# Refining a nanobody against a DUF2158 domain

The surface this nanobody covers belongs to a DUF2158 domain-containing protein from Pseudomonadota. It is built around a stretch of strand rich in aromatic residues, flanked by a short helix and by loops carrying hydrophobic and acidic side chains. All structures and effects on binding here are computed estimates that have not been tested experimentally.

Target sequence: MKYADGQQIRLGDRVKLGKDENGKVVCLIEVGEYLPGEDWLYLKEGIMTRFPQFGHIHYKKAEEDLQLIARAGEPPK

Starting nanobody: QVQLVESGGGLVQPGGSLRLSCAASGFTLDDYDLYWVRQAPGKGPEWLSHMFVEYDVAKYTDSVKGRFTISRDNAKNTLYLQMNSLKPDDTAVYYCVARNRERASDSYWGQGTQVTVSS

Residues are numbered sequentially along each chain, without an antibody numbering scheme. Every replacement is in the binder, and each design is built on and compared with the current lead, initially the starting nanobody.

## Design 1

Tyr55→Leu + Arg103→Ser is disfavored by the calculation. In the lead, Tyr55 of CDR2 rests against the target's helical Tyr42 and Leu43 and hydrogen bonds to the Leu43 backbone, while Arg103 of CDR3 only grazes target Glu63. Leucine cannot make that bond, but without a reliable pose for the variant, neither replacement can be singled out.

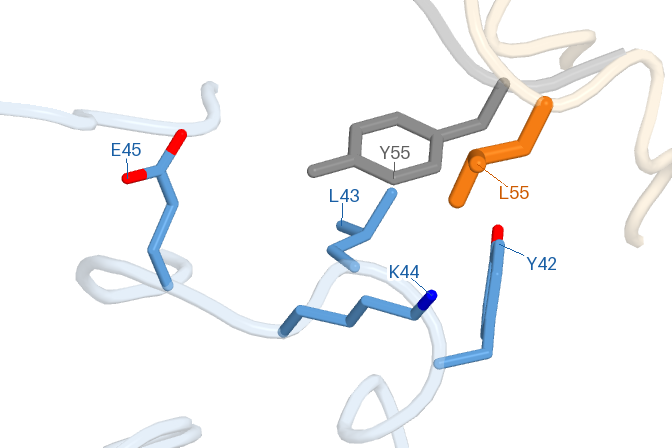
Tyr55→Leu beside target Tyr42 and Leu43, with the old side chain gray, the new one orange and target residues blue. Dashes in these pictures mark polar contacts in a single prediction; the text counts only contacts that most of the models share.

## Design 2

Tyr35→Phe + Arg99→Ile is strongly disfavored, and its binding mode is uncertain. Tyr35 in CDR1 hydrogen bonds to the backbone of target His56. Arg99 in CDR3 bonds to the backbone of target Phe54 and lies against Phe54 and Ile57. Neither new side chain can hydrogen bond, which probably loosens the hold on this strand.

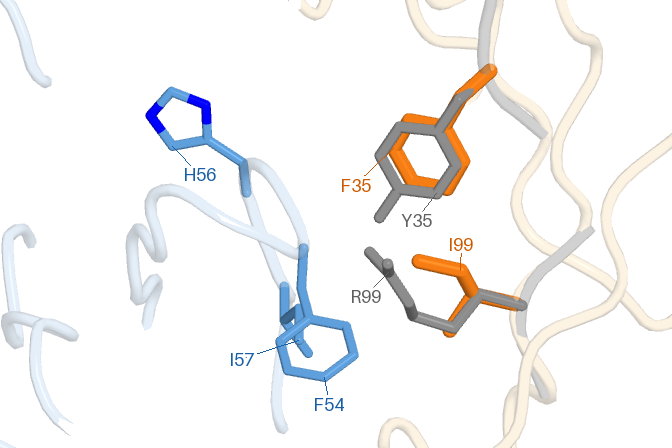
Tyr35→Phe + Arg99→Ile laid onto the lead's pose, near target Phe54, His56 and Ile57.

## Design 3

With Tyr35→Phe + Tyr55→Phe, the calculation disfavors the design. Both rings stay, but the hydroxyls that reach the target backbone at His56 and Leu43 are gone. No dependable pose emerges to show which loss matters more.

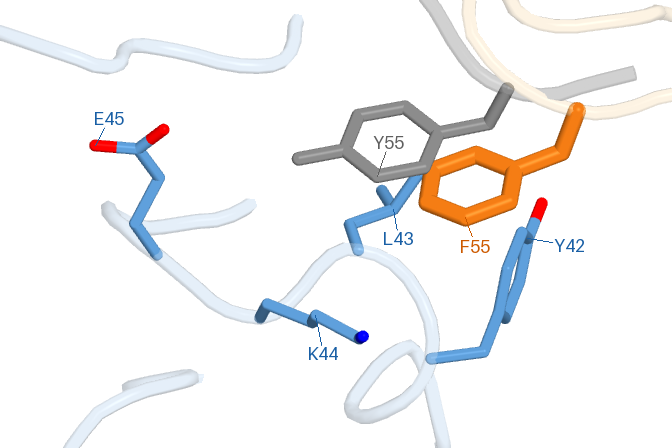
Tyr55→Phe beside target Tyr42 and Leu43.

## Design 4

Glu54→Lys + Ser105→Asp is heavily disfavored. Binder Glu54, in CDR2, forms a salt bridge with target Lys60, though it also sits near target Glu45. Ser105, in CDR3, touches target Leu17 and hydrogen bonds to Asp65. The replacements could put like charges beside both Lys60 and Asp65, although the variant's placement is too uncertain to confirm this.

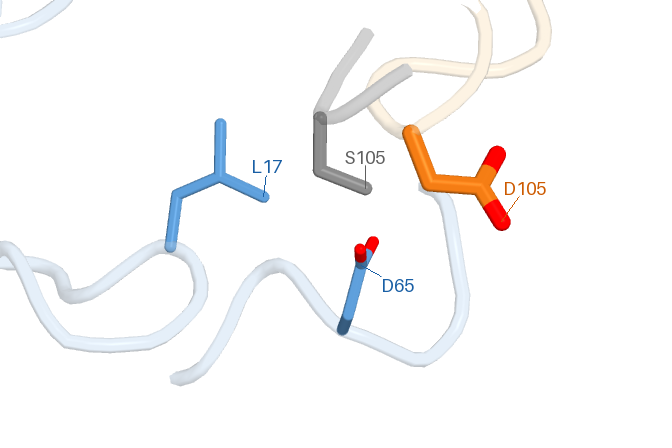
Ser105→Asp laid onto the lead's pose, near target Leu17 and Asp65.

## Design 5

Ala104→Leu + Ser105→Arg makes essentially no difference to the calculation, so the lead stays. Leu104 in CDR3 keeps alanine's contacts with target Ile57 and Tyr59 and touches Glu63, but loses the backbone hydrogen bond to it. Arg105 keeps target Leu17, reaches Phe54 and pairs with Asp65, while binder Arg101 gains a bond to the target's His58 backbone. Larger side chains seem to fit here, yet these extra contacts bring no net gain.

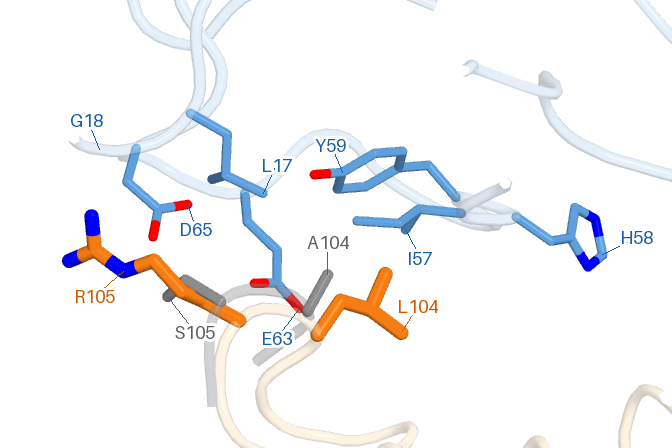
Ala104→Leu + Ser105→Arg among target Leu17, Ile57, Tyr59, Glu63 and Asp65.

## Design 6

For Tyr55→Phe + Arg99→Glu, the calculation is strongly unfavorable and offers no trustworthy pose. Position 55 loses its hydroxyl again. At position 99, glutamate is shorter than arginine and cannot donate a hydrogen bond to the backbone of target Phe54, a plausible part of the penalty.

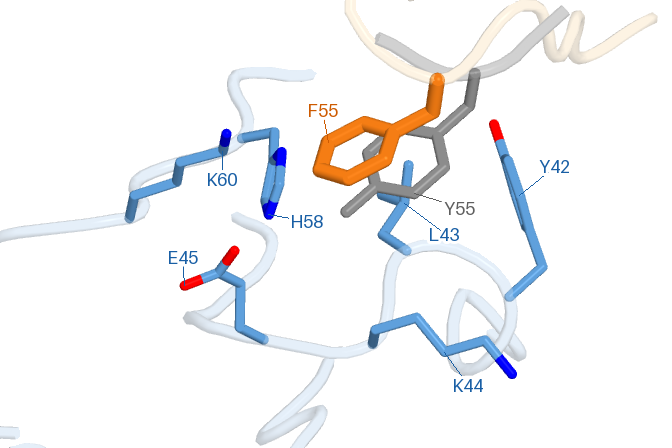
Tyr55→Phe laid onto the lead's pose, near target Tyr42 and Leu43.

## Design 7

Glu54→Lys + Tyr55→Phe is favored by the calculation and becomes the current lead. Phe55 still lies against target Tyr42 and Leu43, without the hydrogen bond. Lys54 avoids the like-charge pairing with target Glu45 but creates one with Lys60, which now forms a salt bridge with binder Glu102. Binder Ser105 gains a backbone bond to target Glu63, while contacts with target Tyr42, Ile57 and Leu17 lapse at binder positions 59, 104 and 105, respectively.

This mixed exchange does not clearly explain the gain. It does suggest that the accompanying replacements contributed to the setbacks in designs 3, 4 and 6.

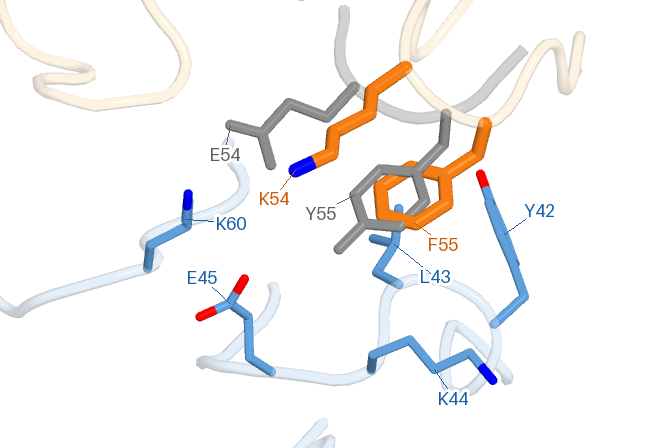
Glu54→Lys + Tyr55→Phe near target Tyr42, Leu43, Glu45 and Lys60.

## Design 8

Arg103→Tyr + Ala104→Tyr is sharply disfavored. Arg103 has only a glancing contact with target Glu63, whereas Ala104 touches target Tyr59 and bonds to Glu63 through its backbone. Adjacent bulky rings may crowd this part of CDR3, but the model cannot place the variant with any certainty.

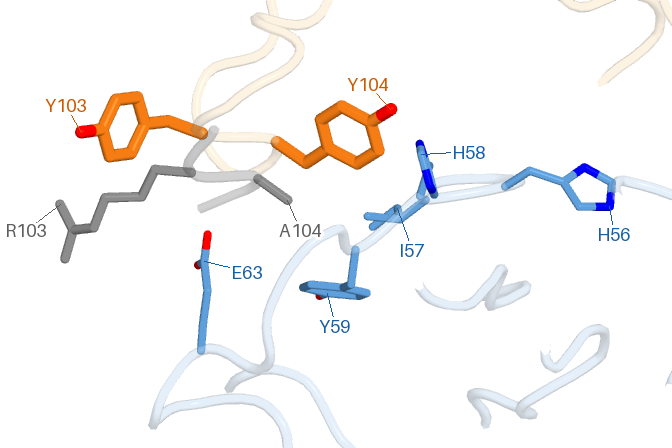
Arg103→Tyr + Ala104→Tyr near target Ile57, Tyr59 and Glu63.

## Design 9

Lys59→Tyr + Ala104→Lys is favored, and both replacements carry forward. In CDR2, the binder's new Tyr59 keeps lysine's contact with target Trp40 and adds His56. Lys104 runs along target Ile57 and Tyr59, retains the backbone bond to Glu63 and adds a salt bridge to it. Lysine seems well suited, with a hydrocarbon stem for the strand and a charged tip for the acid.

Elsewhere, binder His50 meets target His56, and Ser105 returns to target Leu17 and Asp65, dropping its bond to Glu63. The Glu102 salt bridge and a bond from binder Trp47 to the target's Gln53 backbone also disappear.

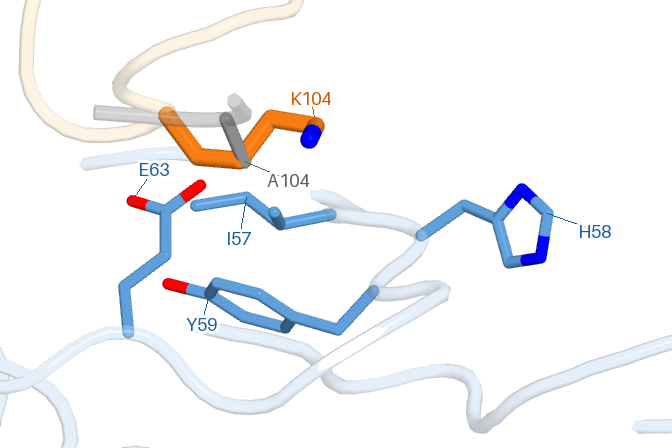
Ala104→Lys beside target Ile57, Tyr59 and Glu63.

## Design 10

Lys104→Ala, a lone reversion, is disfavored by the calculation. Lysine's contacts with target Ile57, Tyr59 and Glu63 vanish, and alanine makes no lasting ones. The pose shifts, separating binder His50, Arg99 and Ser105 from target Trp40, Phe54 and Leu17, respectively. This isolates a contribution from Lys104, which appears to steady the wider interface in this lead.

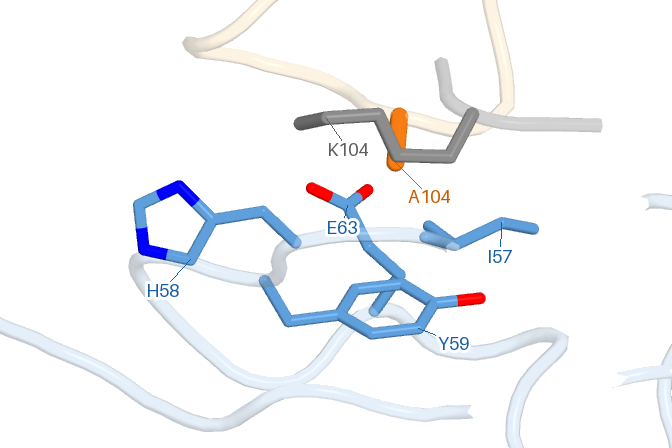
Lys104→Ala beside target Ile57, Tyr59 and Glu63.

## Design 11

Phe55→Tyr + Tyr59→Lys is strongly disfavored, with no well-defined pose. Position 55 regains its hydroxyl beside target Tyr42 and Leu43, while position 59 loses the ring that meets target Trp40 and His56. Both residues come from the starting nanobody, so their effect probably depends on the replacements made since.

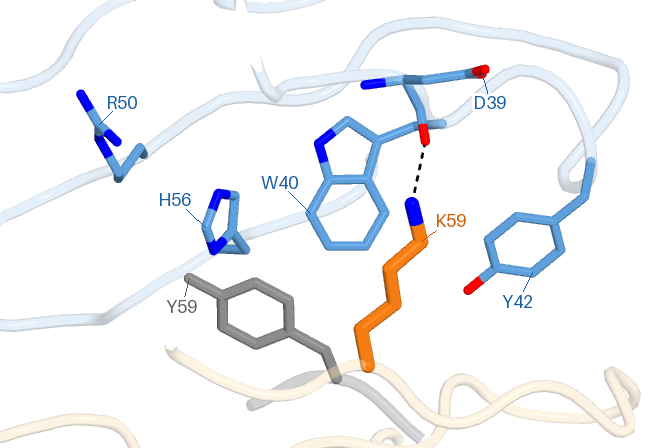
Tyr59→Lys near target Trp40, Tyr42 and His56.

## Design 12

Phe52→Tyr + Arg99→Trp is another pair the calculation heavily disfavors. Binder Phe52, in CDR2, nestles against target Leu43, Met48 and His56, where an added hydroxyl may be costly to bury. Tryptophan at 99 puts a rigid ring where flexible arginine reaches the backbone of target Phe54. The pose is unresolved, and either replacement could be responsible.

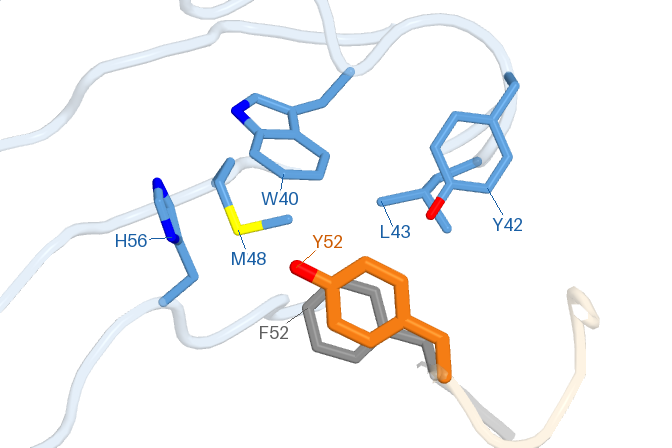
Phe52→Tyr laid onto the lead's pose, near target Leu43, Met48 and His56.

## Design 13

Tyr59→Leu alone is strongly disfavored and leaves the binder without a convincing placement. Hydrophobicity is apparently not enough beside target Trp40 and His56. Tyrosine's flat ring and polar tip may suit them better than a short branched chain, and the lysine tolerated in earlier leads also has more reach than leucine.

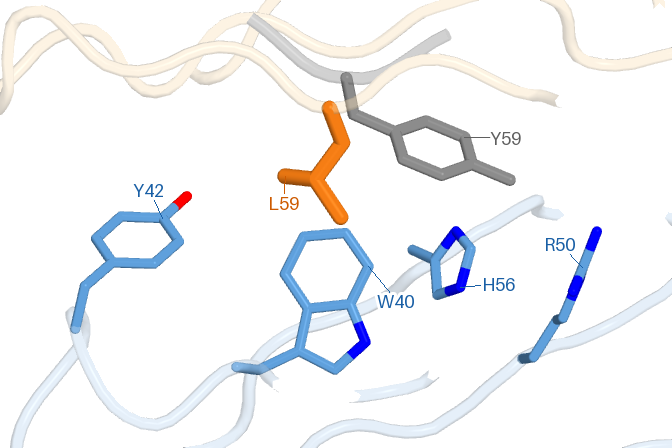
Tyr59→Leu laid onto the lead's pose, near target Trp40 and His56.

## Design 14

Phe55→Val + Ser105→Ile is favored by the calculation, giving a new lead. Val55 keeps target Leu43 but gives up Tyr42. Ile105 stays against target Leu17 and sacrifices serine's hydrogen bond to Asp65. A better hydrophobic match to Leu17 could explain the gain, though the contacts do not show it and the replacements are not tested separately.

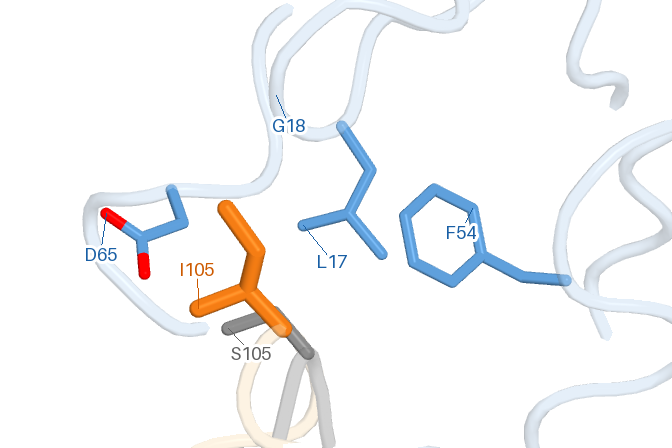
Ser105→Ile near target Leu17, Phe54 and Asp65.

## Design 15

Tyr35→Phe + Arg101→Lys is disfavored by a wide margin. Phe35 loses the bond to the target's His56 backbone and merely brushes Phe54 and His56. Lys101 in CDR3 no longer sits near target Lys60 and grazes Glu63. Binder Arg99 picks up the His56 backbone but leaves target Ile57, binder Phe52 leaves target His58, and Arg103 loses a salt bridge with target Asp65. Every design containing Phe35 has been disfavored, which points to the missing hydroxyl without isolating it.

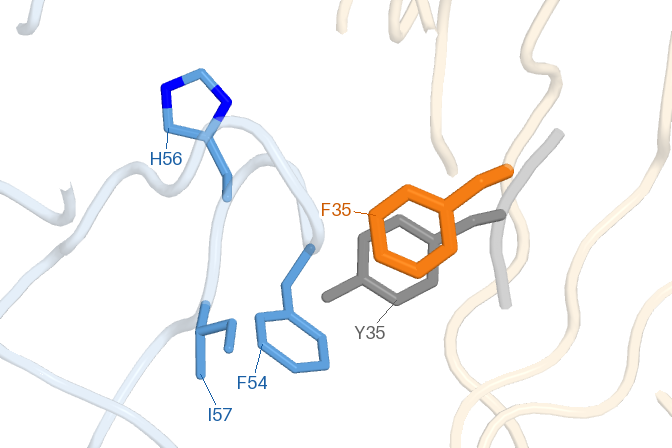
Tyr35→Phe near target Phe54, His56 and Ile57.

## Design 16

Tyr35→Trp by itself is strongly disfavored. The hydrogen bond to the target's His56 backbone disappears, tryptophan finds no stable contact, and the binder adopts a different pose. The larger ring presumably cannot reproduce the position of tyrosine's hydroxyl.

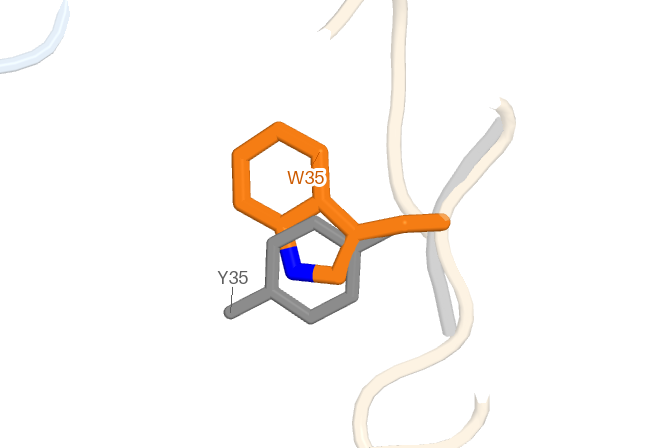
Tyr35→Trp with the old binder laid onto the new pose, where no target residue is close enough to draw.

## Design 17

Arg101→Ile is favored by the calculation and takes over as the current lead. Arginine sits close to the similarly charged target Lys60, whereas isoleucine only skims target Glu63. With so little new contact, relief of charge repulsion is a likely explanation.

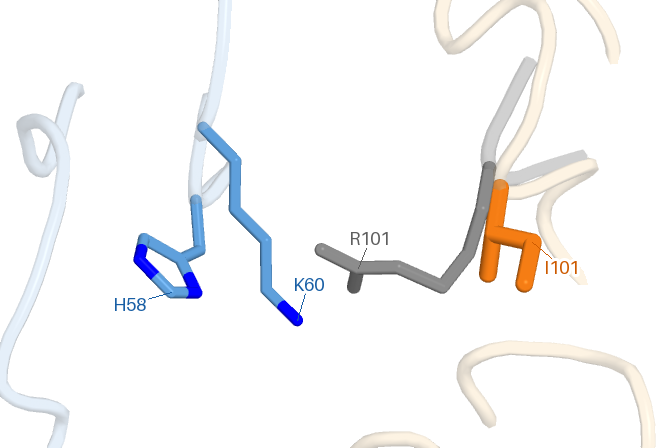
Arg101→Ile near target His58 and Lys60.

## The resulting nanobody

Design 17 is the best overall, strongly favored over the start and with a confidently predicted interface. It carries Glu54→Lys + Tyr55→Val + Lys59→Tyr + Arg101→Ile + Ala104→Lys + Ser105→Ile.

Final sequence: QVQLVESGGGLVQPGGSLRLSCAASGFTLDDYDLYWVRQAPGKGPEWLSHMFVKVDVAYYTDSVKGRFTISRDNAKNTLYLQMNSLKPDDTAVYYCVARNIERKIDSYWGQGTQVTVSS

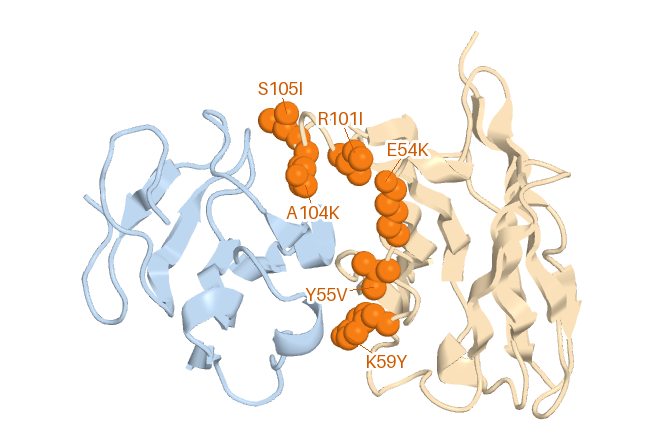
The final complex, with the target pale blue, the binder pale orange and side chains that differ from the start as orange spheres.

## What this target wants from a binder

The predictions favor hydrogen bonds to the target's exposed strand backbone, from binder Tyr35 to His56 and from Arg99 to Phe54. Tyr35 has the more direct support, since Arg99 is only replaced in pairs. Framework Pro45 and Trp47 cover the neighboring target stretch from Pro52 to Gly55, though neither is varied.

In CDR2, the favored arrangement puts binder His50 and Tyr59 against target Trp40 and His56, and Phe52 against target Met48 and His58. A small hydrophobic residue at 55 suffices for target Leu43.

In CDR3, the models favor a long, positive side chain at 104 that crosses target Ile57 and Tyr59 to reach Glu63. Arg103 pairs with target Asp65, hydrophobic Ile105 meets target Leu17 and Phe54, and uncharged isoleucine is preferred to arginine at 101, near target Lys60.

The clearest replacements to avoid are tryptophan at 35, leucine at 59 and a return to alanine at 104. On paired evidence, the predictions also argue against phenylalanine at 35, losing Arg99, tyrosine at 52, aspartate at 105 and tyrosines at both 103 and 104.